The starting design was a 92-residue helical minibinder set against a response regulator from Skermanella, whose sequence here may represent a single domain.

Target: MRILIVEDDPLVALALRLYLTELGHTVVSTAADTNRVLQLADDGLEADLALVDLHLARGSCGIEAAVQLRYLSGIASVFLTSDAEGAHTARHAAIGCLIKPICGSRLAAALTALDTFVQGRIPHHIPDGLEVFPAAMSAACSTPLHRDGQSN

Starting design: NDYEEAKEEIKKLVFEKFDELIDEYDNDEDFKKKFKKLAKELVEKYKDDFDNKNELFQLLAAFFLMRAVKRDIPLDKFVELMKILEEVLEEQ

Backbone model:
């Protein structure tokens, strides 16, 4: 998948980029704040998925970033966090969350399942560490309801 | 060329020593202590081969990550280790 990273800590962003690249994904860009997300959206950024840190620094919010990506770019977001309660309160803005700790095998399995959701399908199995929000289930079932040549 | 040979030597050493560390640690605190010792040894050995501390950091981080993904080290743990490596480089 083509993946956008939204993360304010440059060391975490580097680690995510390296992890995703090692797993065979393409990191199309990184944004440290919501202003950069707006710039990328204005520039017409294309990505299949955004991985969004729920808690950004300096007056930026992961929830706001996810909302901007959805409405401005049509990019689905997944939260990356240890704050499961915060992610649940924001489940309207994303298709799911990845609860830390995250290792390469759990990330790989989660991204496979998320790729299936992004394509408008439902995976056979939701791997450990991935929580799926109602928006992922609704999008998978509803968006291509009468456009079934690709789903089959 | 000599630069590519040096990188391959560093890669092999990182893979070997990091695997030994992963196989031998007792708990999380011991892991960090052993990693810090390893980071100091690697930085001491190669600091004079690089004009830029950030270049050495990026190279070591890349090789540690390649192994961490294969050894299934959690992302948070890896970030903690890279903070230790960054600290060690700043002490030089």
């Amino acid at each position: 998948m083509r993946i956008l990273i939204v993360e304010d800590d440059p060391l975490v962003a580097l680690a995510l980029r390296l992890y995703l690249t090692e797993l065979g994904h393409t990191v199309v860009s990184t944004a440290a704040d919501t202003n950069r997300v707006l710039q990328l959206a204005d520039d017409g950024l294309e990505a299949d998925l955004a991985l969004v840190d729920l808690h950004l620094a300096r007056g930026s919010c992961g929830i706001e970033a996810a909302v901007q990506l959805r409405y401005l770019s049509g990019i689905a977001s997944v939260f990356l966090t240890s704050d499961a309660e915060g992610a649940h309160t924001a489940r309207h803005a994303a298709i799911g969350c990845l609860i830390k700790p995250i290792c390469g095998s759990r990330l790989a399995a989660a991204l496979t399942a998320l790729d299936t959701f992004v394509q408008g399908r439902i995976p056979h199995h939701i791997p450990d560490g991935l929580e799926v929000f109602p928006a992922a289930m609704s999008a998978a079932c509803s968006t291509p309801l009468h456009r079934d040549g690709q789903s089959n | 060329n000599d630069y590519e040979e040096a990188k391959e030597e560093i890669k092999k050493l990182v893979f070997e020593k990091f695997d030994e560390l992963i196989d031998e640690y007792d708990n999380d605190e011991d892991f960090k202590k052993k990693f810090k010792k390893l980071a100091k040894e690697l930085v001491e050995k190669y600091k004079d081969d690089f004009d830029n501390k950030n270049e050495l950091f990026q190279l070591l981080a890349a090789f540690f990550l390649m192994r961490a993904v294969k050894r299934d080290i959690p992302l948070d743990k890896f970030v903690e280790l890279m903070k230790i490596l960054e600290e060690v480089l700043e002490e030089q």

All structures and outcomes described here are computed predictions, untested by experiment.

The binder's third and fourth helices lay across a largely hydrophobic target helix carrying L11, V12, A15, L16, L18 and Y19. Helix 3 supplied F57, L65 and V69, while helix 4 supplied L75, F78, V79, M82 and K83. The connecting loop met the target's P101 to S105, with binder D72 hydrogen bonding to target G104 and S105. Each step edited the best binder so far, called the parent.

Step 1 combined P74S in the loop with D76E, K83Y and E86K in helix 4. P74 had rested on target P101, D76 formed a salt bridge with target K100, and K83 lay against target L11, which E86 only grazed. Following these edits, the binder was predicted to bind more strongly, and it became the parent. S74 made only light contact, but E76 lay along target K100 and P101 and hydrogen bonded to the backbone of target I102. Y83 hydrogen bonded to target D9, and both Y83 and K86 met target L11. The added hydrogen bonds may have helped, though no edit was tested alone.

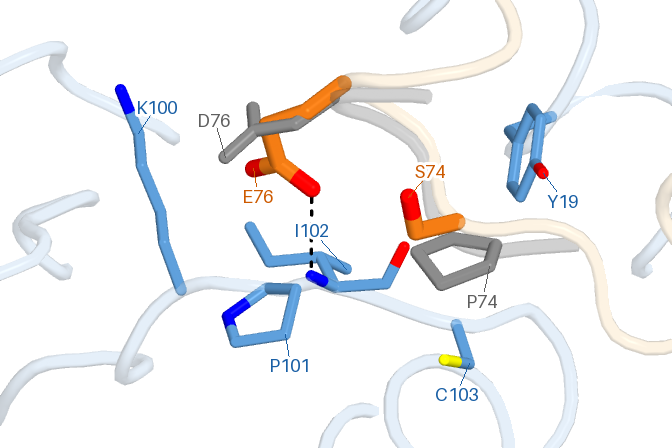
P74S and D76E near target Y19 and K100 to C103, with old side chains gray, new ones orange and target residues blue. Here and below, any dashes link polar atoms that lie close in one sampled model; a bond that most other predictions lack is treated as absent in the text.

Step 2 tried A62K, at a helix 3 alanine that brushed target L18. Relative to the parent, predicted affinity was raised, and the edit was kept. The lysine also just brushed that leucine, so the contacts do not explain the gain.

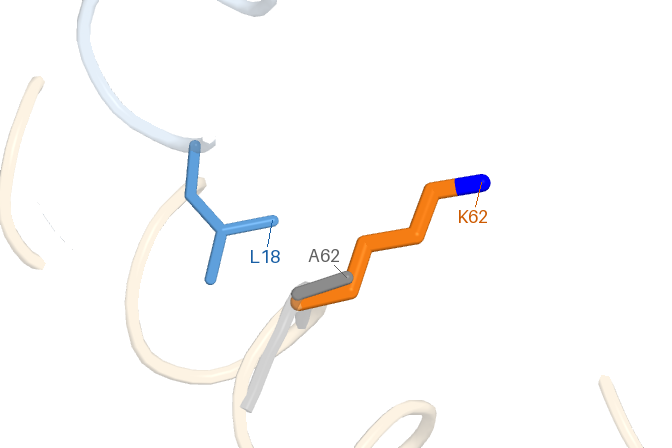
A62K beside target L18.

Step 3, E76W, replaced the glutamate that met target K100, P101 and I102. The edit made predicted binding far weaker, and the binder could no longer be placed reliably. A bulky indole probably fits poorly against this target loop, and it cannot accept a hydrogen bond as a carboxylate does.

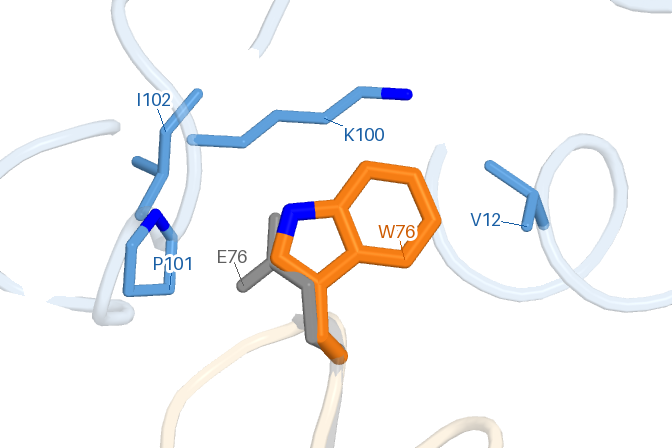
E76W with target V12, K100, P101 and I102.

Step 4 brought A61G, I73P, L75A and F78W. A61 had skimmed target L18, and the I73 backbone hydrogen bonded to target Y19. L75 nestled among target A15, L16, Y19 and I102, while F78 covered target A15 and Y19. Against the target, this variant was predicted to perform far worse than the parent. No dependable arrangement emerged. Lost hydrophobic packing or a proline-distorted loop could be responsible, among other causes.

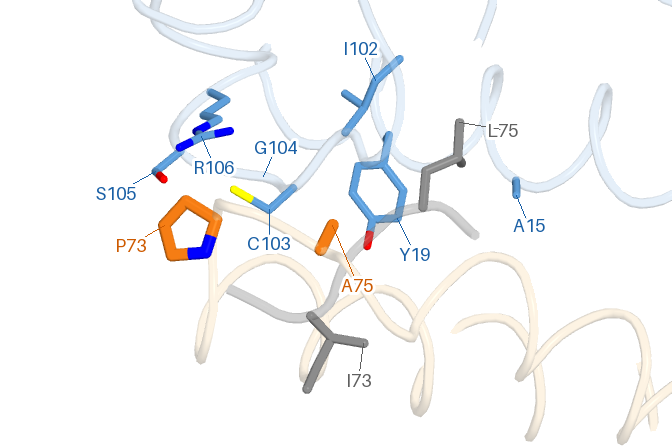
L75A and I73P, overlaid on the parent's pose, near target A15, Y19 and I102 to R106.

Step 5 was V79D, at a helix 4 valine seated on target V12. Following this edit, the binder was expected to bind far more weakly. Its placement became uncertain, plausibly because burying a carboxylate against a nonpolar surface strips away its water without offering it a partner.

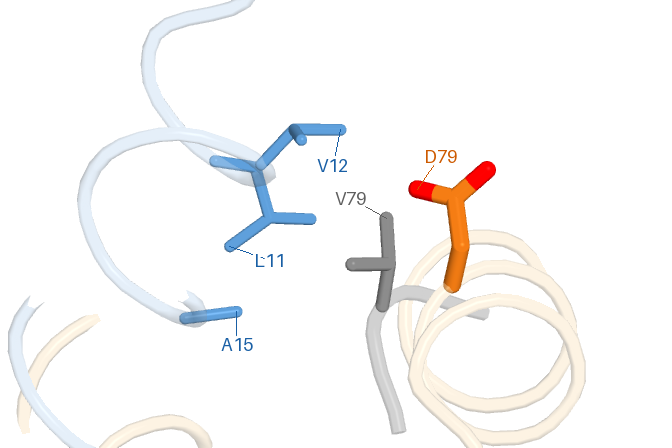
V79D facing target L11, V12 and A15.

Step 6 joined L65R and Y83F to L75A and F78W. L65 had spanned target L18, Y19 and E22, Y83 met target D9 and L11, and L75 and F78 shared target A15 and Y19. Computed affinity fell far below the parent's. With no trustworthy complex to inspect, disruption of the hydrophobic center is only a guess, although step 4 shared both L75A and F78W.

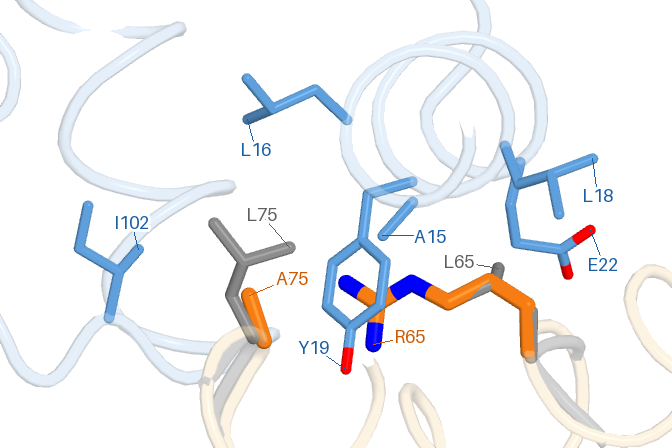
L75A and L65R, overlaid on the parent's pose, with target A15, L16, L18, Y19, E22 and I102.

Step 7 introduced K62N, M66Y, V79I and M82Q. M66 had leaned on target E22 and V79 on target V12, while K62 and M82 lightly touched target L18 and L11, respectively. The edits made modelled binding far weaker and left no convincing binding mode. A polar glutamine may suit the leucine-rich surface poorly, but its effect was not isolated.

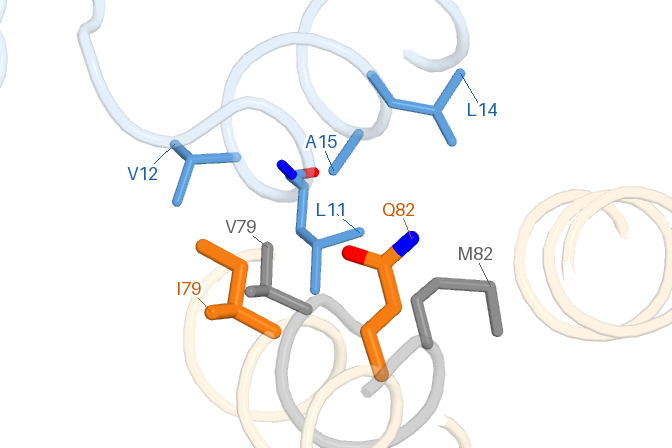
M82Q and V79I opposite target L11, V12, L14 and A15.

Step 8 tested V69A, L75I, E76D and Y83K. V69 had contacted target Y19 and E22, L75 filled its hydrophobic niche, and E76 and Y83 hydrogen bonded to target I102 and D9. The variant performed worse than the parent in the prediction. A69 lost target E22, I75 held only target I102, and D76 hardly reached the target loop. K83 formed a salt bridge with target D9, but F57 and K86 came off target L11, and M66 off target E22. The thinner packing probably outweighed the new charge pair.

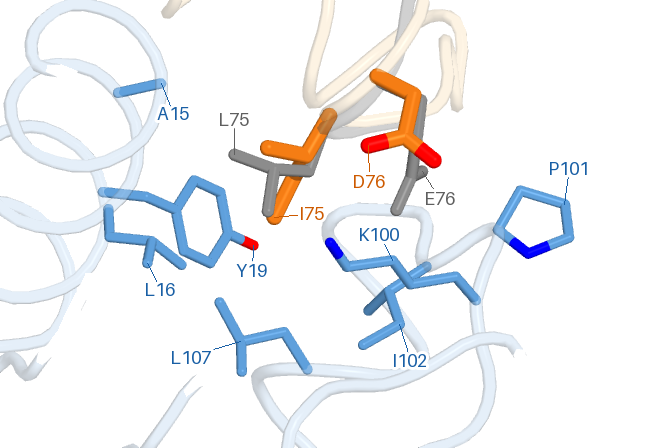
L75I and E76D among target A15, L16, Y19 and K100 to I102.

Step 9, A68K, changed a helix 3 alanine that just reached target Y19. Following the edit, the binder was predicted to bind far more weakly. It had no well-defined position on the target, suggesting too little room for a long, charged side chain beside that ring.

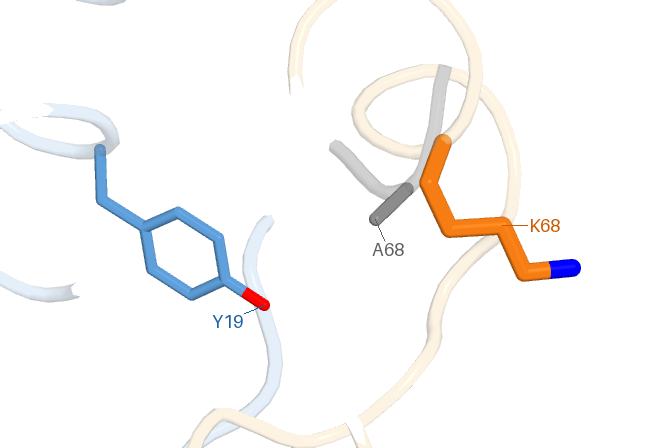
A68K next to target Y19.

Step 10 applied L65W to the leucine lying across target L18, Y19 and E22. Relative to the parent, expected affinity was lowered. Tryptophan kept those partners, but M66 and V69 lost target E22, and F78 lost target Y19. The large ring may have propped its neighbors away from the surface.

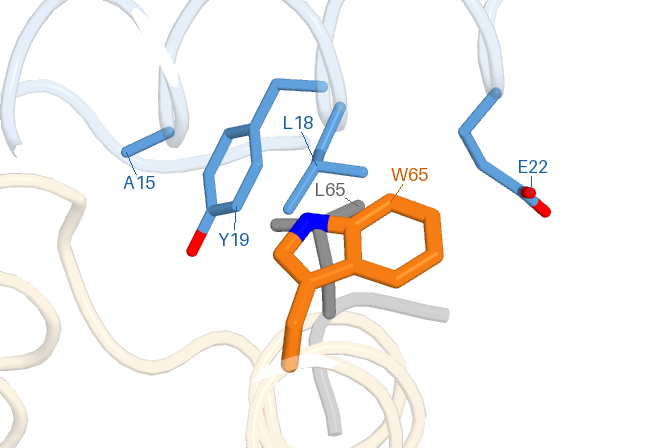
L65W with target A15, L18, Y19 and E22.

Step 11 paired F57Y with V79I. F57 had sat against target L11 and L14, and V79 against target V12. The pair made predicted binding weaker. I79 additionally reached target A15, but Y57 only skimmed the two leucines, L65 lost target E22, and L75 lost its packing with target I102. Either enlargement could have unsettled a close fit.

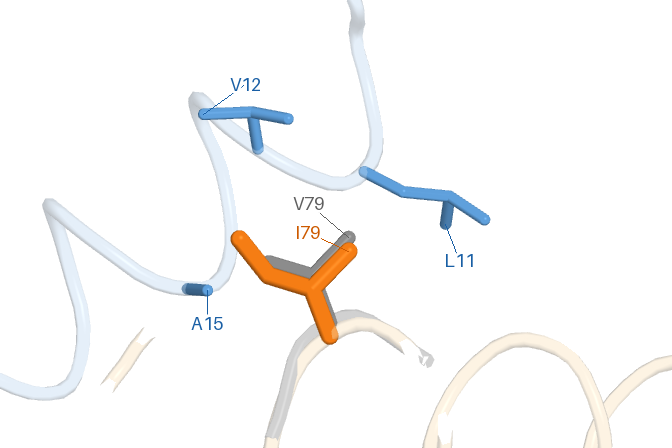
V79I beside target L11, V12 and A15.

Step 12 was M82L, at a helix 4 methionine in faint contact with target L11. This variant was predicted to perform far better than the parent, and replaced it. L82 settled onto target L14 and A15. Leucine's branched end probably matches this patch well, and it has less flexibility to give up on binding than methionine.

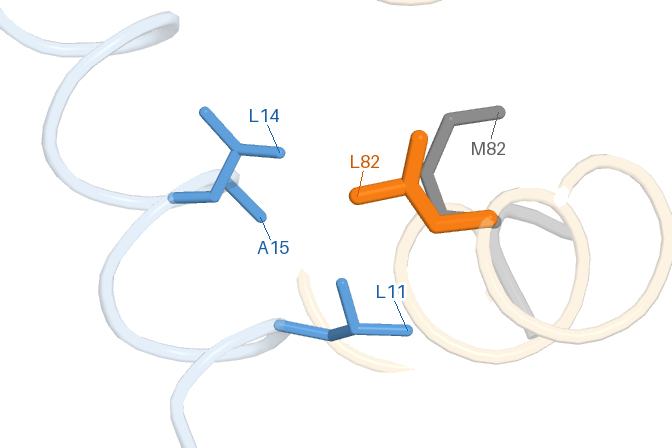
M82L facing target L11, L14 and A15.

Step 13 made S74D, at the loop serine loosely bordering target Y19 and P101 to C103. Following this edit, the binder was expected to bind about as strongly as before, so serine stayed. D74 lay against target P101 and C103 while L75 lost packing with target I102, perhaps an even trade.

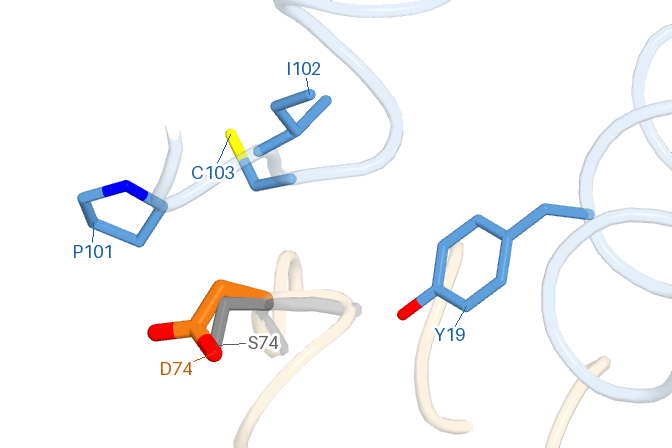
S74D near target Y19, P101, I102 and C103.

Step 14 combined L82V and Y83F. L82 had covered target L14 and A15, and Y83 had met target D9 and L11. Predicted affinity dropped far below the parent's. V82 scarcely reached the target, and F83 kept target L11 but lacked the hydroxyl for the hydrogen bond. Packing of F57 with target L11 and of L75 with target I102 also disappeared. Both the shorter reach and the missing bond may have mattered.

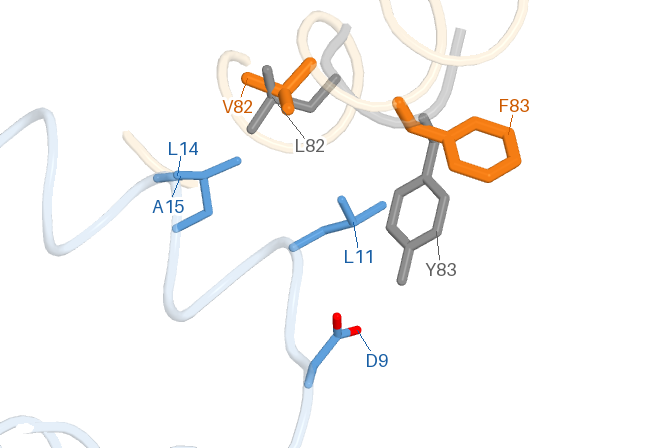
L82V and Y83F with target D9, L11, L14 and A15.

Step 15 tried F57R and L82I, where F57 had met target L11 and L14, and L82 target L14 and A15. These edits made computed binding far weaker. R57 found no lasting partner and I82 merely grazed target L11, while L65 lost target E22 and F78 lost target Y19. The hydrophobic patch seems to have been left poorly covered.

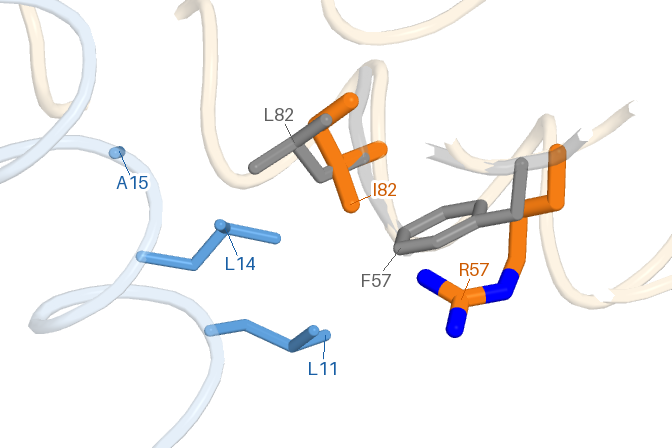
L82I and F57R opposite target L11, L14 and A15.

Step 16, K77L, changed a helix 4 lysine with no consistent target contact. The variant was predicted to perform on par with the parent and was not kept. Leucine made no consistent contact either, as expected for a position outside the interface.

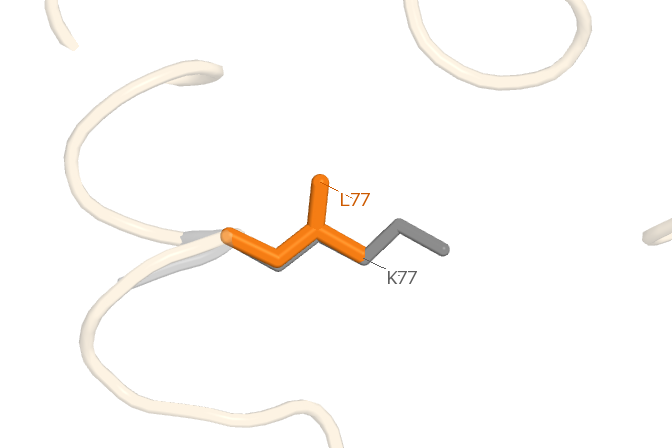
K77L, with no target residue near enough to draw.

Step 17 grouped F57S, K62R, V69A and F78L. F57 had covered target L11 and L14, K62 brushed target L18, V69 met target Y19 and E22, and F78 met target A15 and Y19. Following these edits, the binder was predicted to bind far more weakly. R62 gained a salt bridge to target E22 and V79 reached target L11, but S57 fell out of contact, and A69 and L78 kept only target Y19. L65 also lost target E22, and L82 target A15. As in step 8, a salt bridge apparently could not offset lost packing.

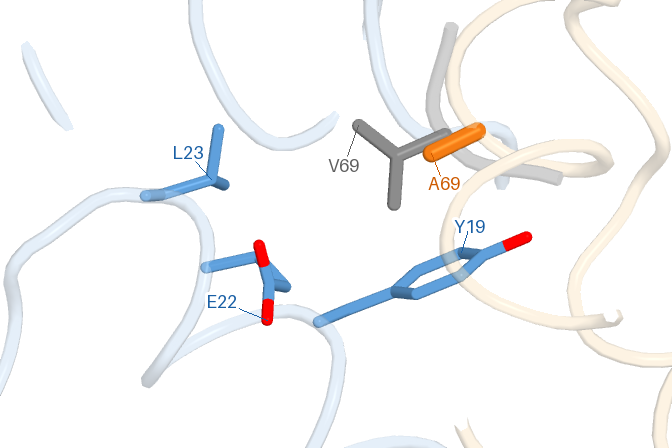
V69A beside target Y19, E22 and L23.

Step 18 paired L65G with L75V. L65 had spanned target L18, Y19 and E22, while L75 sat among target A15, L16, Y19 and I102. Relative to the parent, predicted affinity was greatly raised, and both edits were kept. G65 only grazed target Y19. V75 gave up target A15 but retained its other partners and the backbone hydrogen bond with target I102. Meanwhile, A68 closed onto target Y19, the S74 backbone hydrogen bonded to that tyrosine, and V69 reached target L23. Less bulk may have let the binder sit closer, consistent with step 10, though neither edit can be credited alone.

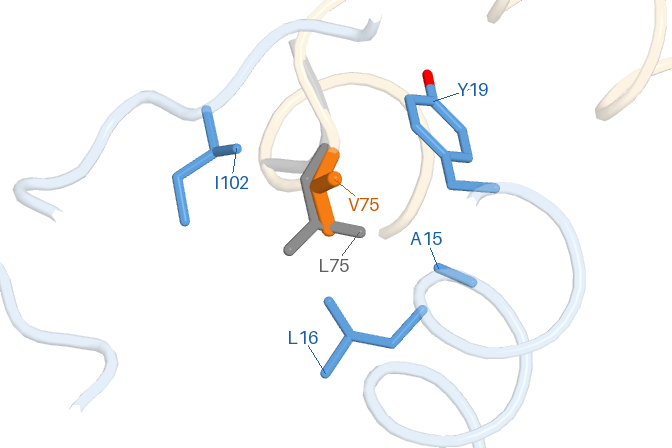
L75V among target A15, L16, Y19 and I102.

The best design came from step 18 and carried A62K, L65G, P74S, L75V, D76E, M82L, K83Y and E86K. It was predicted to bind far better than the start, with a confidently modelled interface.

Final design: NDYEEAKEEIKKLVFEKFDELIDEYDNDEDFKKKFKKLAKELVEKYKDDFDNKNELFQLLAKFFGMRAVKRDISVEKFVELLYILKEVLEEQ

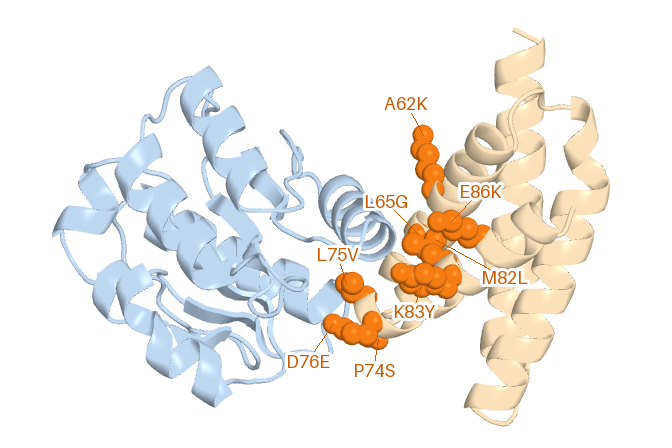
The final complex, with the target pale blue, the binder pale orange and side chains that differ from the start as orange spheres.

For this target, the predictions favor closely fitted hydrophobic side chains: binder F57 and L82 over target L11, L14 and A15, binder V79 on target V12, and binder A68, V69, V75 and F78 around target Y19. Leucine at 82 has the clearest individual support, while glycine at 65 was favored together with valine at 75.

Around that center, the favored design uses polar groups. Binder D72, E76 and the backbone at 75 hydrogen bond to the target's I102 to S105 stretch, the backbone at 73 and 74 holds target Y19, Y83 reaches target D9, and K70 pairs with target E22. Lysine at 62 is favored for unclear reasons. The predictions argue against tryptophan at binder positions 65 or 76, lysine at 68, aspartate at 79, and giving up hydrophobic packing in exchange for a salt bridge.